# Editing a nanobody against a surface-adhesin protein E-like domain

The target is the surface-adhesin protein E-like domain-containing protein from Sulfuricella sp.

Target sequence: MRVLAIFFLVGIATFSNAAEWVEVSRISDNTREVDKGSIKGDKPVIAFTSRHVVADSGELKVGRNNVKYMVMEQRVDCAKRTIVVLSSEAQREDGTSISKQRLVGQDDNSVVTGSVDDDILKFVCG

Starting nanobody, numbered sequentially along the chain: QVQLVESGGGLVQAGGSLRLSCAASGSIFVIPRYGWYRQAPGKQRELVAAIRLFSNTKYADSVKGRFTLSRDNAKNTVYLQMNSLKPEDTAVYYCNVNSEEQYWGQGTQVTVSS

Co-folded model of the target and the binder:
Amino acid sequence: MRVLAIFFLVGIATFSNAAEWVEVSRISDNTREVDKGSIKGDKPVIAFTSRHVVADSGELKVGRNNVKYMVMEQRVDCAKRTIVVLSSEAQREDGTSISKQRLVGQDDNSVVTGSVDDDILKFVCG
Amino acid sequence: QVQLVESGGGLVQAGGSLRLSCAASGSIFVIPRYGWYRQAPGKQRELVAAIRLFSNTKYADSVKGRFTLSRDNAKNTVYLQMNSLKPEDTAVYYCNVNSEEQYWGQGTQVTVSS
């Protein structure tokens, strides 16, 4: 009888798993959401995961694949009002990955008042 | 592996218009950002305009109000509409994509005569 310490189940099931998507902006029928649980860091520099939800099939493609979600790792500077995308992942409607890439040479982008980026900044910066 | 093909350059008189195109091929990713840069003889390459997926478009101060950048995601193509052209807009214009690597087109000449 050796049931003791056989399996260590806790460590695998604990994370992260369910994203807490909150709609923070909308342009036409397309939406931008932030994973509330992903928001990390201390002001003025905040990191988070966002996604663009594509309303119209065929609007965004990789090869023959229609992209439903564009998931992005981003960073914002709340004081300078700048934002950048650090990585992106295109996903199908069922959430399976089409492609994922870490981005290079991305300059921080100034946040324009009233833009989608401004809505994101207001949400994550509080 | 992204290949960029610019077109639409040429000779135009001051006050005229040109429309530049940049078509991207060979990407296995959604292209997150296109940039247009320009370089005049003896000068450093400078950003003219950049358009990001799902974000605001950025313009150099010298072209704001005269140039408009747009993208067609289905065709992986961006367009730079250049209106009210001035002799100081004369340069080679380069399309740029920053993705998993930096990619550049070969450039298209824009010449604005007075």

Every structure and every effect on binding described here is computed rather than measured.

## Trial 1: S55P and S99Y

What happens when the binder takes S55P in CDR2 and S99Y in CDR3?

Result: Predicted binding is sharply reduced, and the starting design stays. Binder S55 hydrogen bonds to target D117, while binder S99 bonds to target Q101 and pairs backbones with V104. Proline lacks a hydroxyl and tyrosine may be too bulky, but the variant has no reliable pose to confirm either explanation.

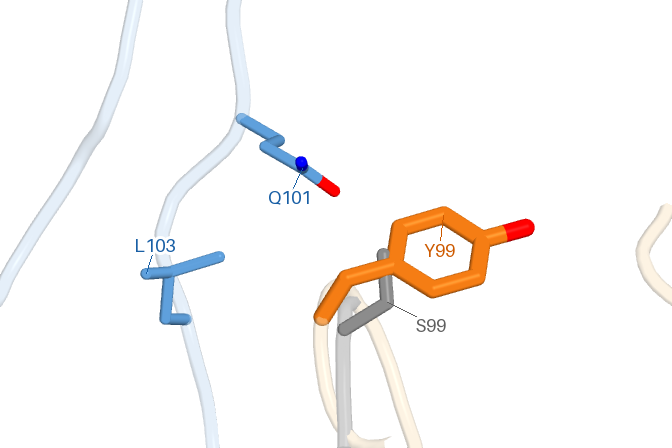
S99Y overlaid on the earlier pose, with the old side chain gray, the new one orange, and target Q101 and L103 blue. Only one of the repeated predictions is pictured each time, with dashes for its possible hydrogen bonds; only those that persist from model to model count as bonds in the text.

## Trial 2: F54L and S99R

How does the binder fare with F54L in CDR2 and S99R?

Result: The calculation strongly disfavors the pair, which is dropped. Binder F54 lies against target H52, L60 and M70. Leucine may cover this patch less well, or arginine may crowd the site of binder S99; the variant's placement is uncertain.

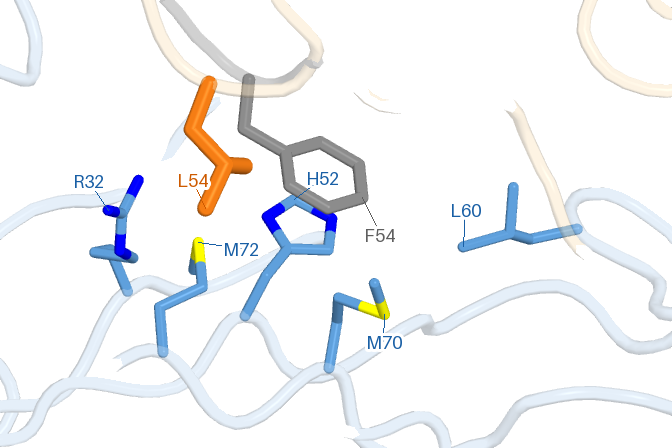
F54L on the earlier pose, near target R32, H52, L60, M70 and M72.

## Trial 3: P32I, S55G and Q102K

What would you expect from one edit in each CDR: P32I, S55G and Q102K?

Result: Predicted binding is improved, making this the best design so far. Binder I32 keeps proline's contact with target L103 and also reaches S88, perhaps filling the space better. G55 gives up the bond to target D117, and K102, like the glutamine before it, only grazes the target.

Elsewhere, binder R52 gains a salt bridge to target D117 and binder E100 pairs backbones with target R102, while binder N98 loses contacts. No single edit can take the credit.

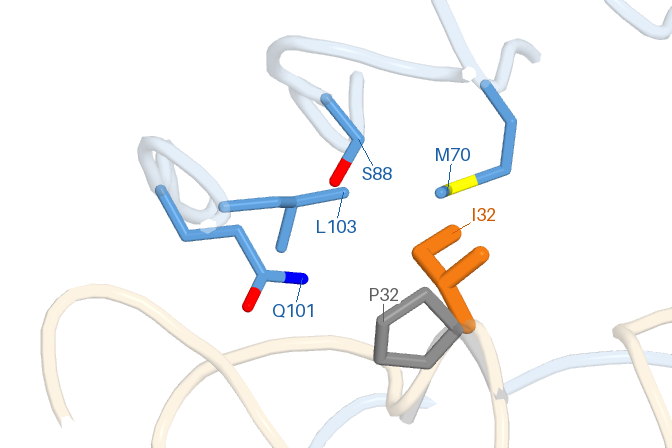
P32I beside target M70, S88, Q101 and L103.

## Trial 4: I28S and I32S

What follows from two serines in CDR1, I28S and I32S?

Result: The variant is far inferior by the score and is discarded. Binder I28 bonds to target S99 through its backbone, which serine could also do, whereas I32 rests against target S88 and L103. Lost packing at 32 is a plausible cause, though no dependable pose emerges.

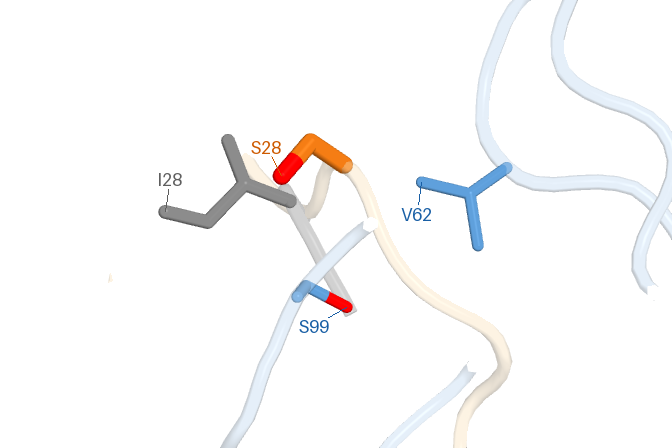
I28S on the earlier pose, near target V62 and S99.

## Trial 5: F29N, F54S and K58R

Where do F29N in CDR1 and F54S and K58R in CDR2 take the design?

Result: They are predicted to destabilize the complex severely and are not kept. Binder F29 lies against target S99 and Q101, and F54 against target H52 and L60; K58 has no steady partner here. The variant cannot be placed reliably, perhaps because small polar groups replace two broad rings.

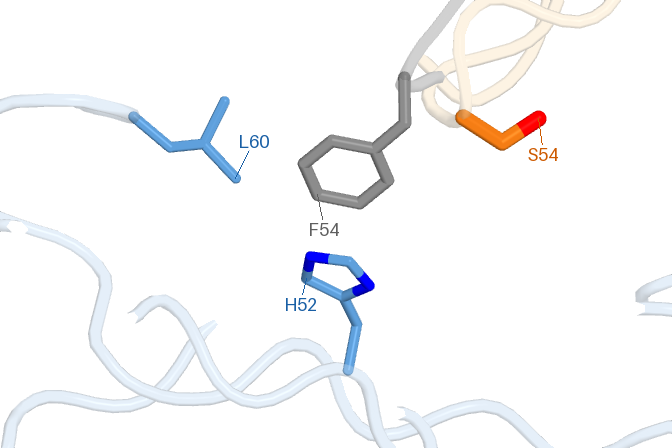
F54S on the earlier pose, near target H52 and L60.

## Trial 6: F29L

What does F29L do by itself?

Result: Predicted binding is greatly reduced, so F29 stays. Leucine still touches target Q101 but no longer target S99. Despite new contacts from binder N98 and E100, binder V30 leaves target L60, and binder S99 loses its bonds to target Q101 and V104. The flat ring seems to help seat both CDR1 and CDR3.

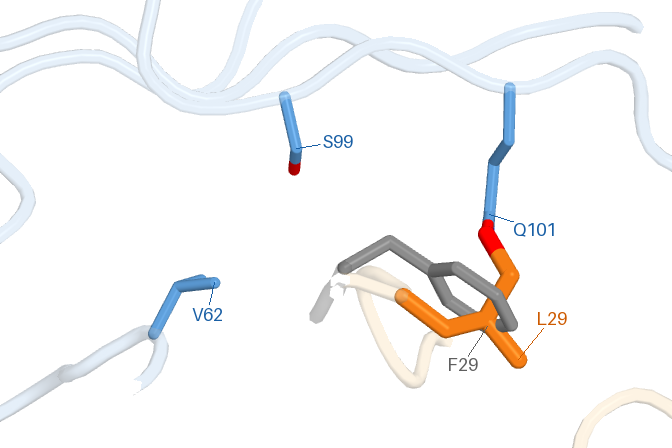
F29L beside target V62, S99 and Q101.

## Trial 7: V30S and S99R

How does V30S in CDR1 combine with S99R?

Result: The pair is predicted to impair binding badly and is set aside. Binder V30 meets target L60 and M70, a greasy surface that suits serine poorly. With no trustworthy pose, arginine at 99 remains just as plausible a cause.

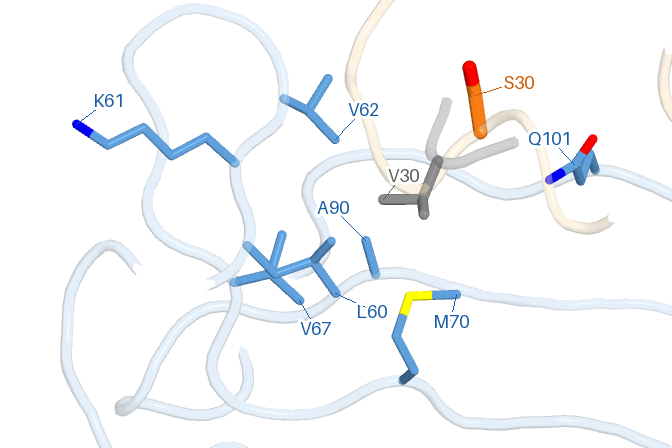
V30S on the earlier pose, near target L60, V62, M70 and Q101.

## Trial 8: I28V

What comes of removing one carbon with I28V?

Result: Predicted binding is essentially unchanged, and I28 is retained. Valine makes the same backbone hydrogen bond to target S99, suggesting that the extra carbon contributes little.

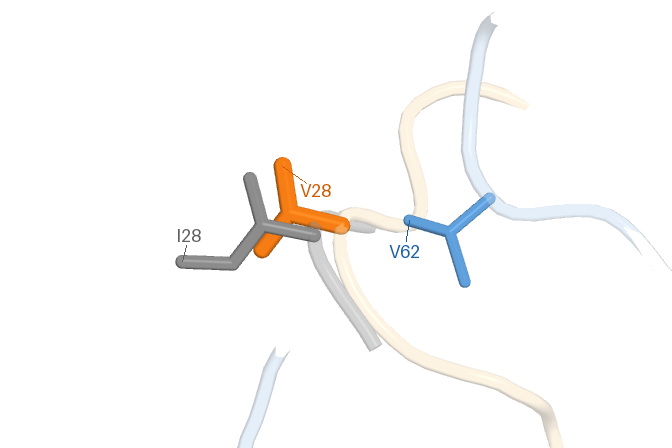
I28V beside target V62.

## Trial 9: N98L

What if N98L trades an amide for a hydrocarbon in CDR3?

Result: The edit is predicted to stabilize the complex and joins the best design so far. Asparagine only brushes the target loop from L103 to Q106, whereas leucine settles against V104 and Q106. Binder R33 also gains salt bridges to target D107 and D108, and framework Y37 bonds to D107, although binder R52 leaves target N109. Nonpolar packing may position the loop so that its acidic residues find partners.

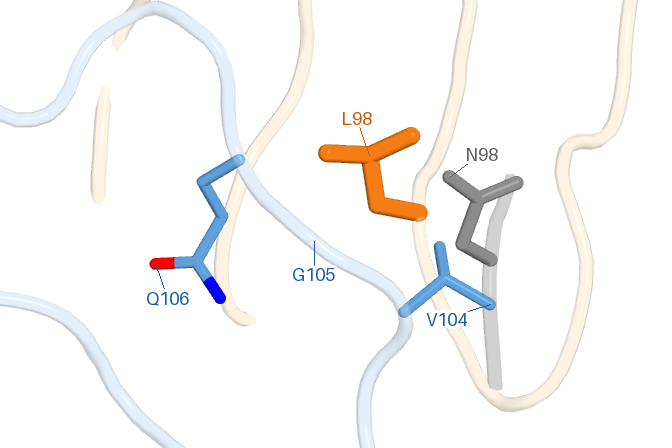
N98L beside target V104, G105 and Q106.

## Trial 10: R52N and S99N

How do two asparagines, R52N in CDR2 and S99N, perform?

Result: They are heavily disfavored by the calculation and dropped. Binder R52 forms salt bridges to target D108 and D117 and hydrogen bonds to Q106 and the backbones of I83 and D108. Asparagine probably lacks the charge and reach for this, but the pose is doubtful and S99N may contribute.

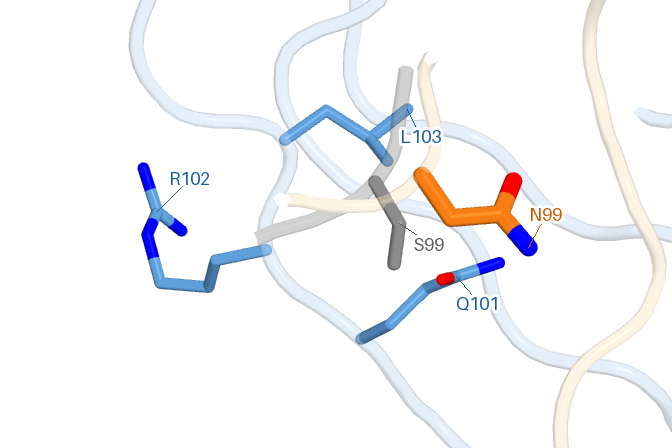
S99N beside target Q101, R102 and L103.

## Trial 11: F29L, A50S and S99D

What is your guess for F29L, A50S and S99D together?

Result: Predicted binding falls steeply, and none is kept. F29L was already costly alone and could suffice. Binder A50, in CDR2, touches target D108, and S99D puts a charge where serine bonds to target Q101, but without a settled pose their roles stay unknown.

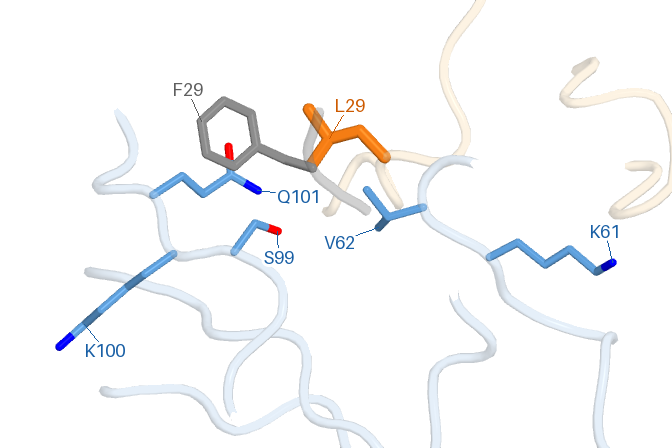
F29L on the earlier pose, near target S99, K100 and Q101.

## Trial 12: I28T, Y34F and G55S

What changes with I28T and Y34F in CDR1, plus G55S?

Result: The score is about level, so the best design so far stands. Binder T28 loses the backbone bond to target S99, and position 34 has no steady contact either way. The restored S55 bonds to target N109 and D117, but binder R33 and A50 let go of target D108, and Y37 of target D107. Gains and losses may cancel.

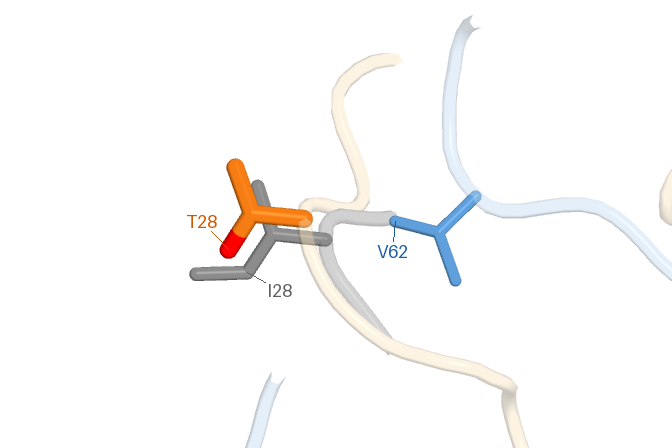
I28T beside target V62.

## Trial 13: R33H, N56H and E100Q

How does the complex respond to R33H, N56H and E100Q?

Result: It is predicted to be much less stable, and the edits are discarded. Histidine, shorter and mostly neutral, is unlikely to sustain binder R33's salt bridges to target D107 and D108. Binder N56's bond to target D117 and E100's contact with target R102 are also at stake, but the new arrangement is unresolved.

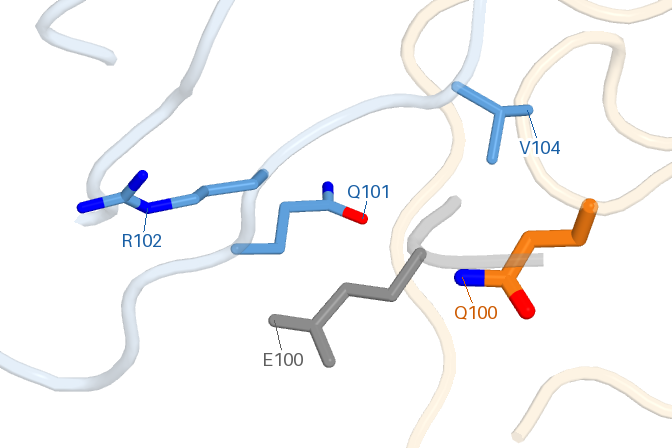
E100Q on the earlier pose, near target Q101, R102 and V104.

## Trial 14: F29S, I32F and N56S

What if F29S and I32F relocate a ring within CDR1, alongside N56S?

Result: This variant is far inferior by the score and goes no further. Serine probably cannot replace binder F29 along target S99, K100 and Q101, and F32 may crowd target S88 and L103. Binder S56 might also miss target D117. The pose is too uncertain to tell.

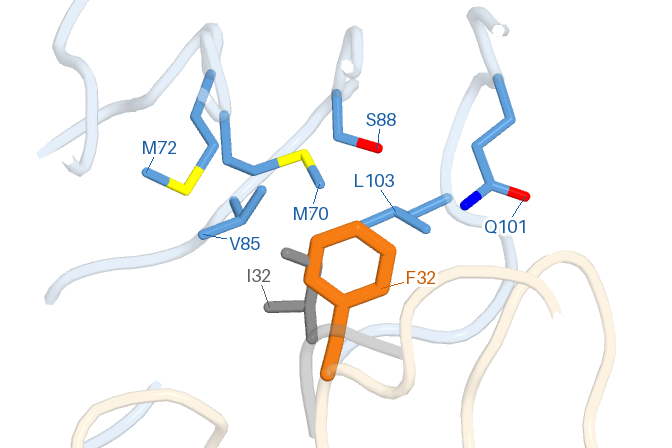
I32F beside target M70, M72, V85, S88 and L103.

## Trial 15: F29Y, I32V and N56D

What about the close chemical relatives F29Y, I32V and N56D?

Result: They are predicted to impair binding severely and are rejected. No clear pose emerges. Binder D56 would place a negative charge by target D117, inviting repulsion, though the added hydroxyl at 29 or the smaller side chain at 32 could also matter.

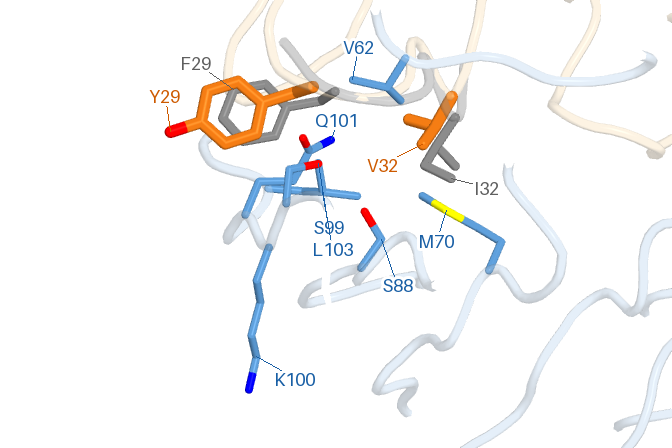
F29Y and I32V beside target S88, S99, Q101 and L103.

## Trial 16: K58R and L98I

What happens when K58R and L98I alter shape while preserving charge?

Result: The calculation strongly disfavors them, and neither is retained. Binder K58 now bonds to the backbones of target D108 and S110, where arginine's broad tip may not fit. Isoleucine branches nearer the backbone than L98 and may sit poorly against target V104 and Q106. An unreliable pose leaves both possibilities open.

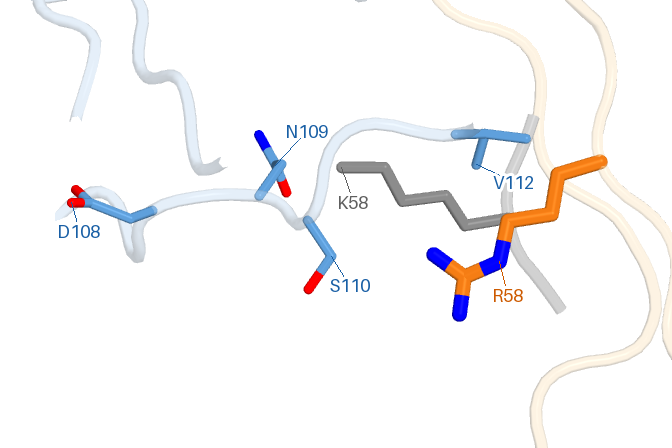
K58R beside target D108, N109, S110 and V112.

## Trial 17: V30I

What comes of adding one carbon with V30I?

Result: Predicted binding is reduced, so V30 stays. Isoleucine reaches target V62 and V67 as well as L60 and M70, but loses the backbone bond to Q101, and binder K58 stops packing against target D108. The added bulk may push CDR1 out of position.

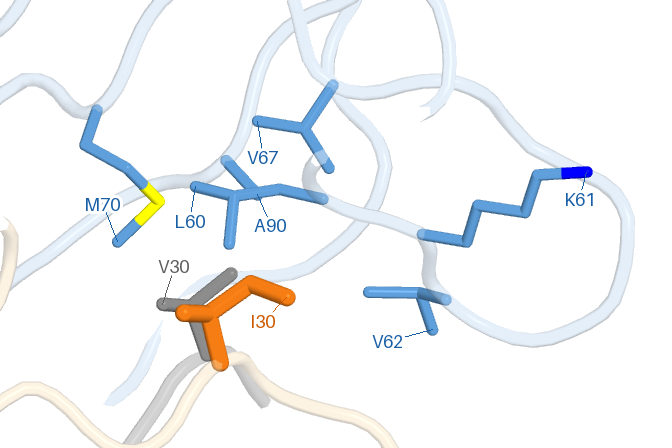
V30I beside target L60, V62, V67 and M70.

## Trial 18: I28D and T57P

How does the binder fare with I28D in CDR1 and T57P in CDR2?

Result: The pair is favored by the calculation and kept. Binder D28 loses the backbone bond to target S99 and only skims the surface, and position 57 has no steady contact before or after, so their own contacts do not explain the gain. Elsewhere, binder L53 gains packing and a backbone bond with target H52, and framework L47 meets target D108, while binder R52 loses its bond to that residue's backbone. Proline may stiffen CDR2 usefully, but neither edit is tested alone.

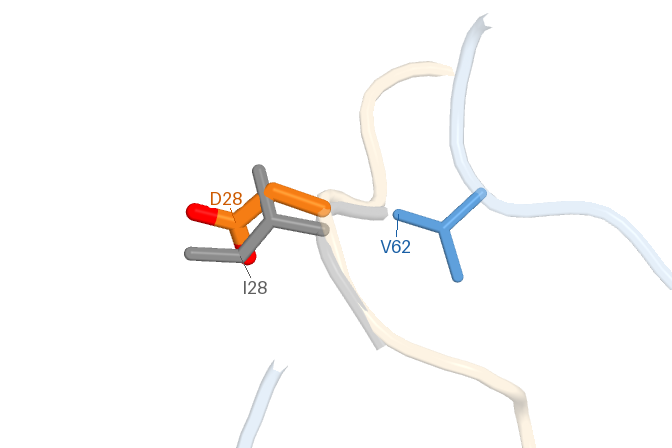
I28D beside target V62.

## The overall best design

The design from trial 18 is best overall and far superior to the start by the score. It carries I28D, P32I, S55G, T57P, N98L and Q102K, and its interface is predicted with confidence.

Final sequence: QVQLVESGGGLVQAGGSLRLSCAASGSDFVIIRYGWYRQAPGKQRELVAAIRLFGNPKYADSVKGRFTLSRDNAKNTVYLQMNSLKPEDTAVYYCNVLSEEKYWGQGTQVTVSS

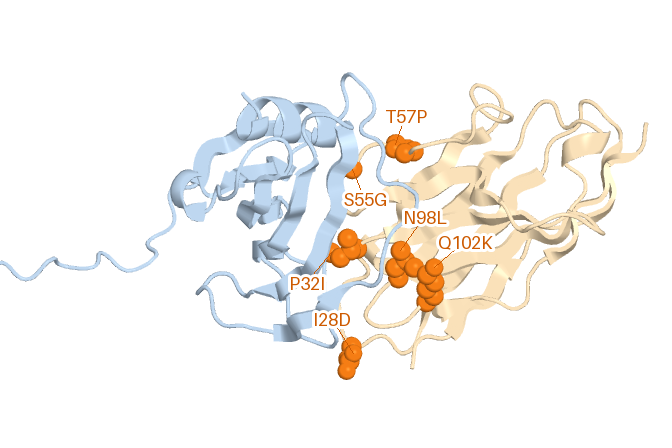
The whole final complex, with the target pale blue, the binder pale orange and side chains that differ from the start as orange spheres.

## What does this target want from a binder?

The predictions favor closely fitted nonpolar side chains. Binder V30 and L53 cover target L60 and M70, F54 lies against target H52 and L60, and I32 meets target S88 and L103. Single edits give the clearest preferences: phenylalanine over leucine at binder 29, valine over isoleucine at 30, and leucine over asparagine at 98.

They also favor long, positively charged side chains, binder R33, R52 and K58, facing the acidic patch of target D107, D108 and D117, with framework Y37 adding a hydrogen bond. In CDR3, the binder's small S99 and neighboring E100 pair backbones with target V104 and R102. Every replacement of these basic residues or of binder S99 fares poorly, though always alongside other edits.

Binder positions 28 and 55 appear more tolerant. The predictions argue against making the nonpolar contacts small and polar, removing positive charge opposite the aspartates, or adding bulk at the expense of a backbone hydrogen bond.